# Fitting a minibinder to a CarD family regulator

The surface covered by this 66-residue minibinder, on a CarD family transcriptional regulator from Bacillota, had two main parts. A patch of target helices and loops lay under the binder's first helix, and an exposed strand edge paired with the binder's first strand.

Target sequence: MFSVGDLVVHPMHGAGVIDAIVQEKVAGSTQDYYVFKMPVGGLLLKIPTANSQTIGVRSVIQRPEAEALIAAIPSLAVEESSNWNKRYRENLLRMKSGDLYEVARVIKGLMFRERKRGLSNGERKMLHTARQILLSELVLAEDSGYEEVERRVEQAMLQTPEIQR

Starting binder: MLTPEERQQLIDYLEVLLDMAEMDGDDEPYFVIIRQPKAPIPVEATTAREAKPALREAIRELRAQQ

Here is the predicted structure of the unmutated complex.
Amino acid sequence: MFSVGDLVVHPMHGAGVIDAIVQEKVAGSTQDYYVFKMPVGGLLLKIPTANSQTIGVRSVIQRPEAEALIAAIPSLAVEESSNWNKRYRENLLRMKSGDLYEVARVIKGLMFRERKRGLSNGERKMLHTARQILLSELVLAEDSGYEEVERRVEQAMLQTPEIQR
Amino acid sequence: MLTPEERQQLIDYLEVLLDMAEMDGDDEPYFVIIRQPKAPIPVEATTAREAKPALREAIRELRAQQ
Repeated sequence: MFSVGDLVVHPMHGAGVIDAIVQEKVAGSTQDYYVFKMPVGGLLLKIPTANSQTIGVRSVIQRPEAEALIAAIPSLAVEESSNWNKRYRENLLRMKSGDLYEVARVIKGLMFRERKRGLSNGERKMLHTARQILLSELVLAEDSGYEEVERRVEQAMLQTPEIQR
Repeated sequence: MLTPEERQQLIDYLEVLLDMAEMDGDDEPYFVIIRQPKAPIPVEATTAREAKPALREAIRELRAQQ
């Protein structure tokens, strides 16, 4: 159960703040809803409080976890299947997983592909959405400005791994 | 009223959501009400079966405003 002011994450919409808990009648039933104010387009999401955990709503990660994620990004494997449909479908599954490491892998793979070959329209939209999911949570977890977090993440994505014997 | 840039960003976002919903089984829960104060395009759905046509219609309506 979350409270007003809690920092939460929706697996497909990203991080936000619980703005209110309201009672509404939907489909003939009166239920309590969390009201999230999300960064995308000024969207207002309402999610039934009773179903939030089943949908995958969770608390924003803590700063040590965010630091660990950013530190791990240079080591994340980037896969390039030759099959566009399979690659696109696998990336959608990663984005839906609620696992930030999987979301980071989507972003890293698409950034590398953009530099080598360019992205399709669908891939560009996916990259933008995946970045919004990851950055919205990291900004809240780090309690830092969006531009600074974005810069740190981008540098980590583009870092060349050290050559080790 | 949404700016052209805000409208395009919302369209792009809804298209990714639609692609995600198309991967779900029809009975997967979706319990989401999406509202935009500047563009009253509500998406109310409890399952992926309901969400897909609602997302398609919202995208179509937003594109018609371009």

Every structure here was modelled, and every binding outcome was predicted from those models rather than measured. Each mutant was compared with its parent, the best design up to that point. Residues belong to the binder unless marked as the target's.

## The first helix and the loop beyond it

Y13F+E15K+Y30G changed a tyrosine hydrogen-bonded to target H13, a glutamate paired with target K125, and a loop tyrosine resting on target M12. Predicted affinity sank far below the parent's, and the model could not place the binder reliably. Removing a hydroxyl, reversing a charge and deleting a ring could each have contributed.

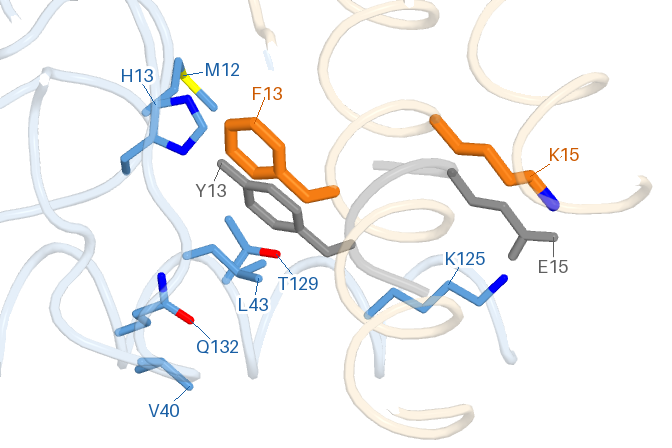
Y13F and E15K near target H13, L43 and K125, with old side chains gray, new ones orange and target residues blue. Only one of the repeated predictions is pictured each time, with dashes for its possible hydrogen bonds; the text follows the consensus of the predictions, so the two can differ.

L10V+E15D+L17M+D19Y altered contacts with the target's L43, K125, H13 and Y88, respectively. In silico, it lowered affinity. V10 and M17 kept their partners, but D15 lost the salt bridge, perhaps for lack of reach, and Y19 leaned on target Y88 without hydrogen bonding.

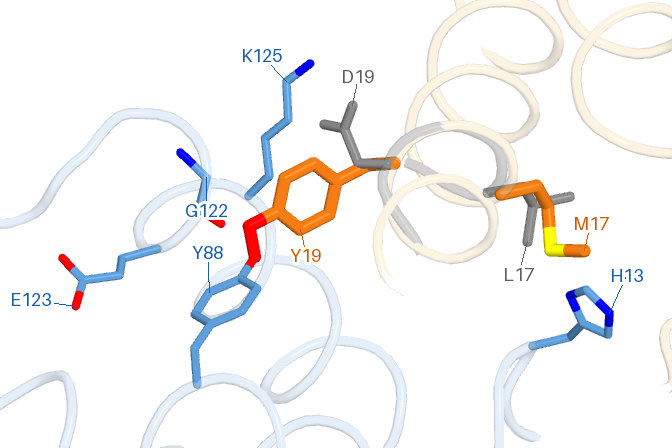
D19Y and L17M with target H13, Y88 and K125, the old binder laid onto the new pose.

D12W+D24Q+F31I replaced two aspartates, paired with target K125 and K96, and a ring lying on target P48, N51 and I55. The prediction was a setback. W12 packed against target K125 and H128, but both salt bridges vanished and I31 found no stable partner. Added bulk apparently did not cover those losses.

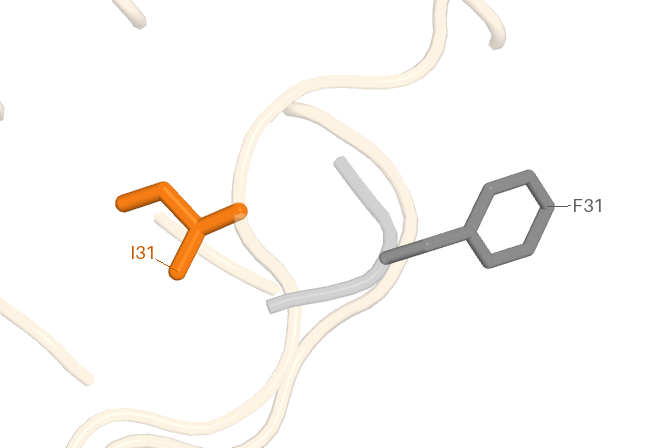
F31I, with the old binder laid onto the new pose and no target residue near enough to draw.

Y13W+D19E enlarged the hydrogen-bonding partners of target H13 and Y88. The mutant was predicted to bind less strongly. Both new side chains still packed against those residues, yet neither bond survived, suggesting that these sites needed precisely placed polar groups.

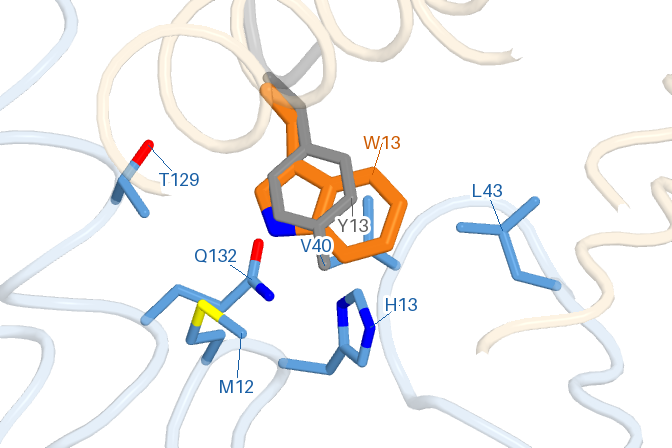
Y13W among target H13, L43 and T129.

Y13W+M23F+V32L combined that tryptophan with changes to a methionine lying on target R89, L92 and L93 and a valine grazing target H13 and L45. This binder was expected to hold less avidly. W13 again lacked the hydrogen bond, F23 lost target L93, and L32 only brushed target H13. The larger rings may have fitted poorly.

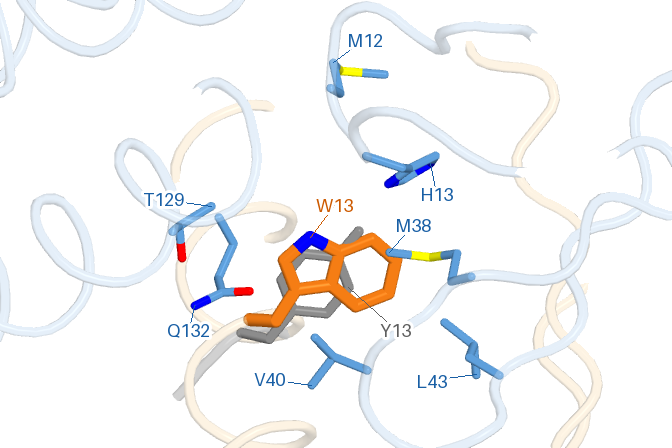
Y13W beside target H13, M38 and L43.

Y13I+D19A+Y30R+F31V replaced the same two hydrogen-bonding residues, plus the loop rings on target M12 and P48. The mutant lost much of its predicted affinity, and no trustworthy pose emerged. Too many anchors had probably gone at once.

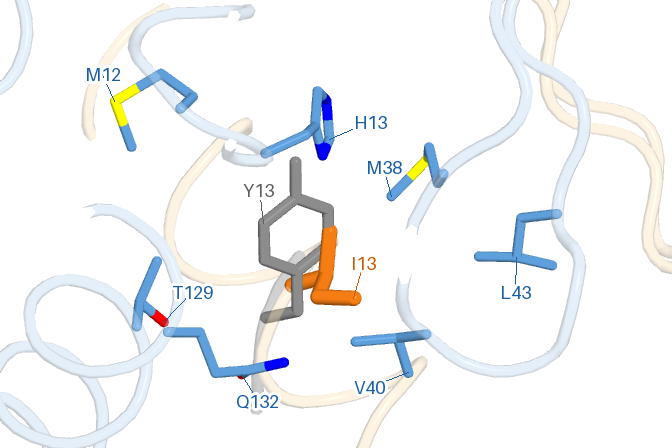
Y13I with target H13, V40 and L43.

## The paired strand and its neighbours

M23L+R35E changed the methionine on target R89, L92 and L93, and an arginine that bonded to target L44 through its backbone while sitting near target K46. Predicted affinity rose, and this mutant became the parent. L23 kept all three partners, while E35 retained the backbone bond and formed a salt bridge with target K46. Turning repulsion into attraction was the likeliest reason, though neither substitution was tested alone.

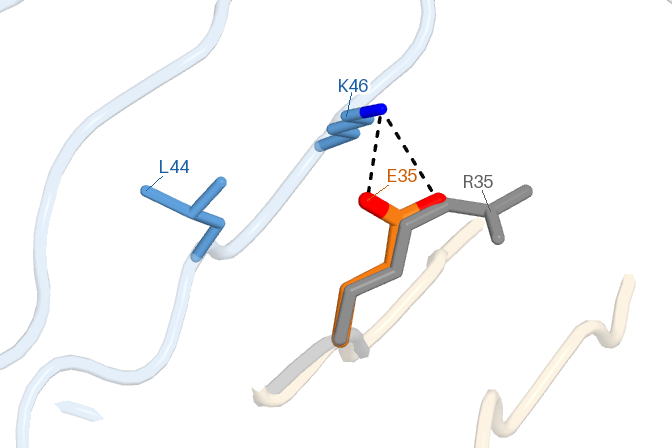
R35E beside target L44 and K46.

Y13S+V16Y+F31L+P37N altered the partner of target H13, a valine on target K125 and T129, the ring on target P48, and a proline on target L44. In silico, affinity fell sharply. Y16 reached target M12, L92 and M95, and L31 still touched target P48, but S13 and N37 had no lasting contacts. A large ring at 16 apparently could not replace the one at 13.

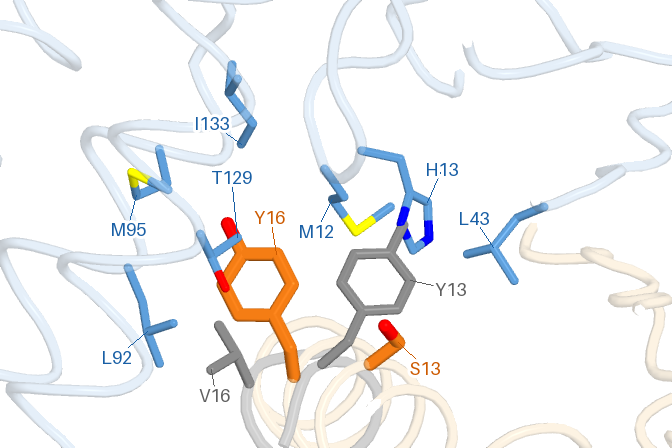
V16Y and Y13S with target M12, H13, L92 and T129.

F31P+I34L+K38D changed the ring on target P48, N51 and I55, an isoleucine on target L43 and L45, and a lysine with no regular partner. The computed result was an improvement, and all three were carried forward. P31 held target P48 and I55, L34 kept both leucines, D38 stayed free, and V32 gained target I47. Proline may have stiffened the approach to the strand, something the other replacements at 31 could not offer.

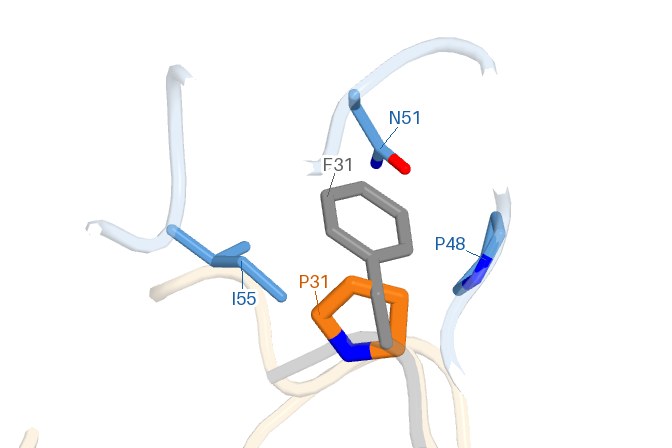
F31P against target P48, N51 and I55.

V32Q+P37R replaced a valine packed on target L45 and I47 and a proline skimming target G42 and L44. Modelled binding was weaker than the parent's. Q32 kept only target L45, and R37 came close to target K37, a plausible source of repulsion.

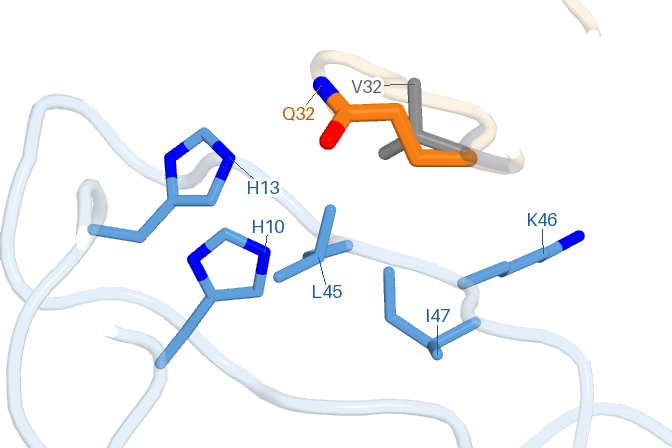
V32Q near target H13, L45 and I47.

L34K+I41V+E44D changed the leucine on target L43 and L45, an isoleucine off the interface, and a glutamate touching target V26. This binder was expected to bind far less avidly. K34 made a backbone bond to target L44 but traded both leucines for target K46, while V41 and D44 made no steady contact. A charge in that greasy site was probably costly.

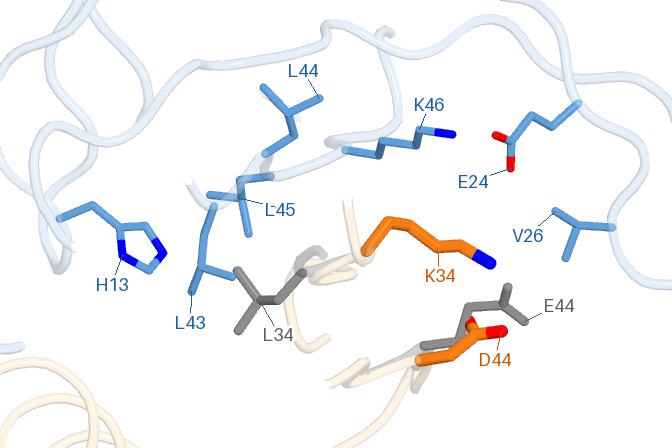
L34K and E44D with target V26, L43, L45 and K46.

L2Y+P31F+E35Q altered a leucine barely reaching target G41, the proline on target P48 and I55, and the glutamate paired with target K46. The mutant lost predicted affinity. Y2 hydrogen-bonded to the backbone of target G41 and F31 kept the proline's partners, but Q35 lost both its salt bridge and its backbone bond, which likely outweighed the gain.

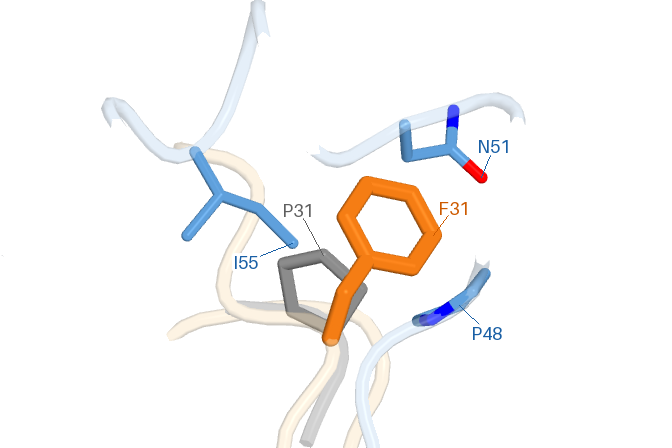
P31F against target P48, N51 and I55.

## Across the helix, strand and flanking loops

M20V+E44L replaced a methionine spanning target M12, L92 and K96 and the glutamate on target V26. Predicted affinity dropped below the parent's. V20 no longer reached target L92, L44 on the binder found no partner, and Y30 lost target M12. Valine may have been too short for this patch.

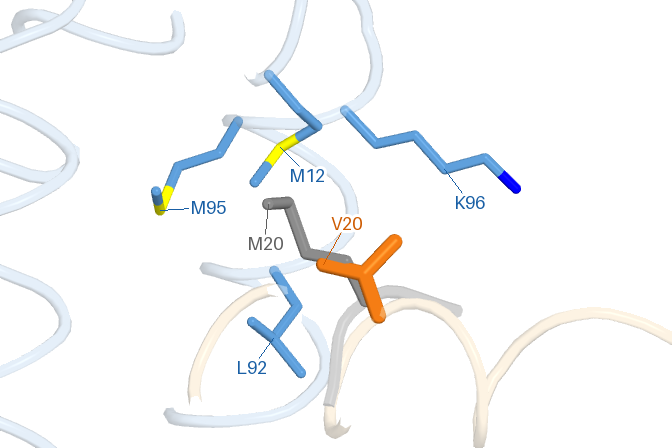
M20V among target M12, L92, M95 and K96.

Q36L+P37R changed a glutamine hydrogen-bonded to the backbone of target G41 and the proline skimming target G42 and L44. In silico, it reduced affinity. L36 exchanged the bond for packing on target L43, while R37 only grazed target G42. Either change could have been responsible.

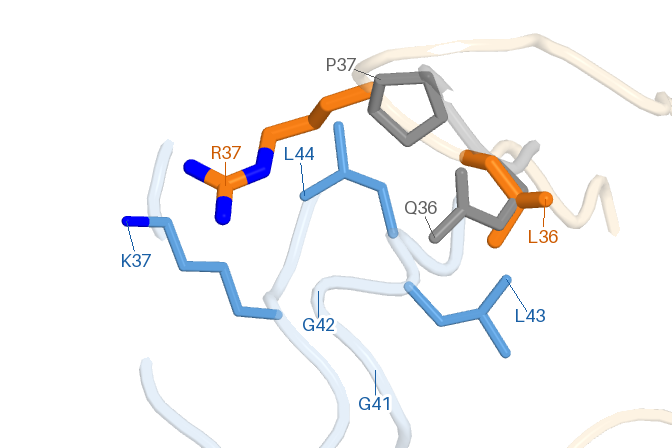
Q36L and P37R near target K37, G41, G42 and L43.

E28Y+Q36L combined the same replacement of the glutamine bonded to target G41 with a change to an unengaged loop glutamate. The prediction was roughly neutral, and the parent stayed. Y28 remained unengaged, and L36 again packed on target L43. Leucine therefore seemed tolerable, pointing to P37R as the likelier liability in the previous mutant.

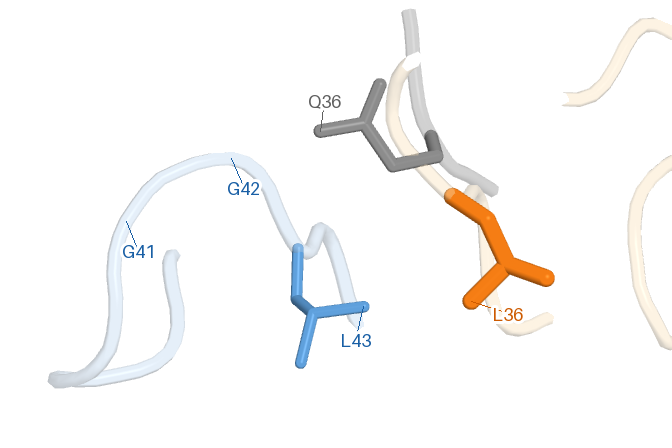
Q36L beside target G41, G42 and L43.

L17Q+A21V+V32Q+T46I changed a leucine on target H13, an alanine without a partner, the valine on target L45 and I47, and a threonine grazing target V26. The mutant was predicted to bind more strongly and became the parent. Q17 hydrogen-bonded to the backbone of target M12, Q32 bonded to target H13, I46 packed on target V26, and V21 brushed target M12. The new polar bonds may have helped, but Q32 had made no such bond alongside P37R, so its value probably depended on its surroundings.

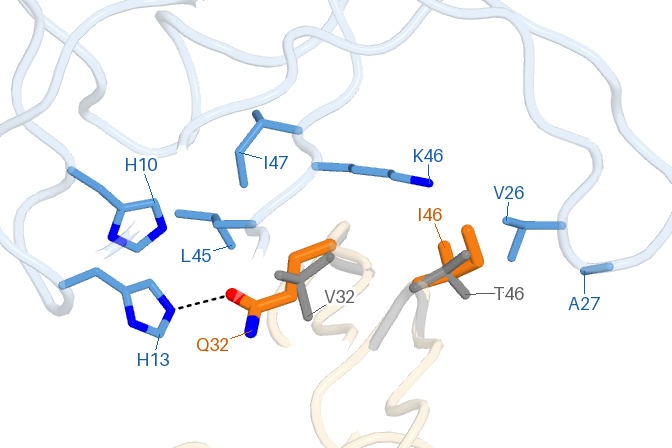
V32Q and T46I with target H13, V26 and L45.

V16P+V21A+E35M+E44Q replaced the valine on target K125, M126 and T129, the glutamate paired with target K46, and two residues lightly touching target M12 and V26. This binder was expected to bind far less avidly, and its placement was uncertain. Proline probably disrupted the helix, and methionine could not supply a salt bridge.

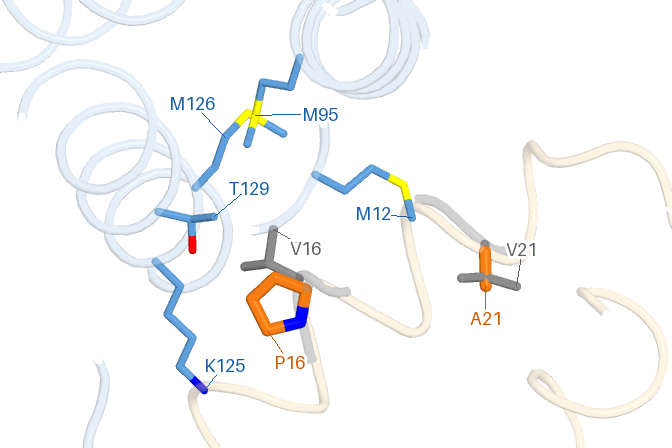
V16P and V21A near target M12, K125, M126 and T129.

## What the target wants

The best design carried M23L+R35E, F31P+I34L+K38D and L17Q+A21V+V32Q+T46I. It was predicted to bind far better than the start, with a confidently modelled interface.

Final binder: MLTPEERQQLIDYLEVQLDMVELDGDDEPYPQILEQPDAPIPVEAITAREAKPALREAIRELRAQQ

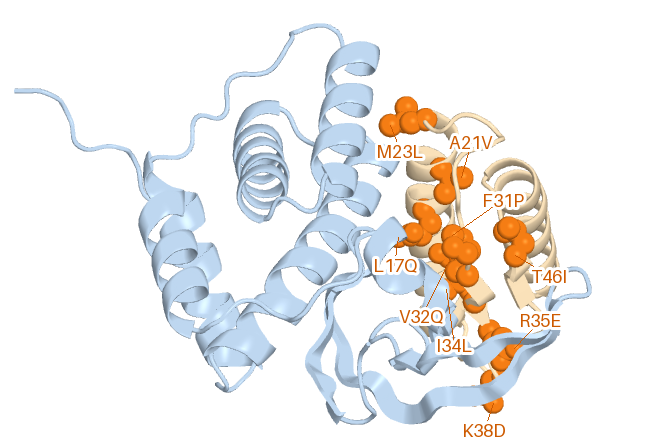
The final complex, with the target pale blue, the binder pale orange and side chains that differ from the start as orange spheres.

Since substitutions always came in groups, these preferences are inferences. The predictions favored acidic side chains facing the target's lysines: D12 and E15 at K125, D24 at K96, and E35 at K46. They favored well-placed hydrogen bonds, from Y13 and Q32 to target H13, Q17 to the backbone of target M12, and D19 to target Y88. Every mutant that replaced Y13 or D19 fared worse.

Between these anchors, the models favored nonpolar packing from V16, M20 and L23 on the target's helices, L10 on target L43, and Y30 on target M12. P31 led into a strand where I33 and E35 paired with the target's backbone and L34 covered target L45, while I46 rested on target V26.

The predictions argued against positive charges at 15, 34, 35 and 37, proline within the helix, a shortened side chain at 20, and extra bulk bought at the cost of a hydrogen bond or salt bridge at the main anchors.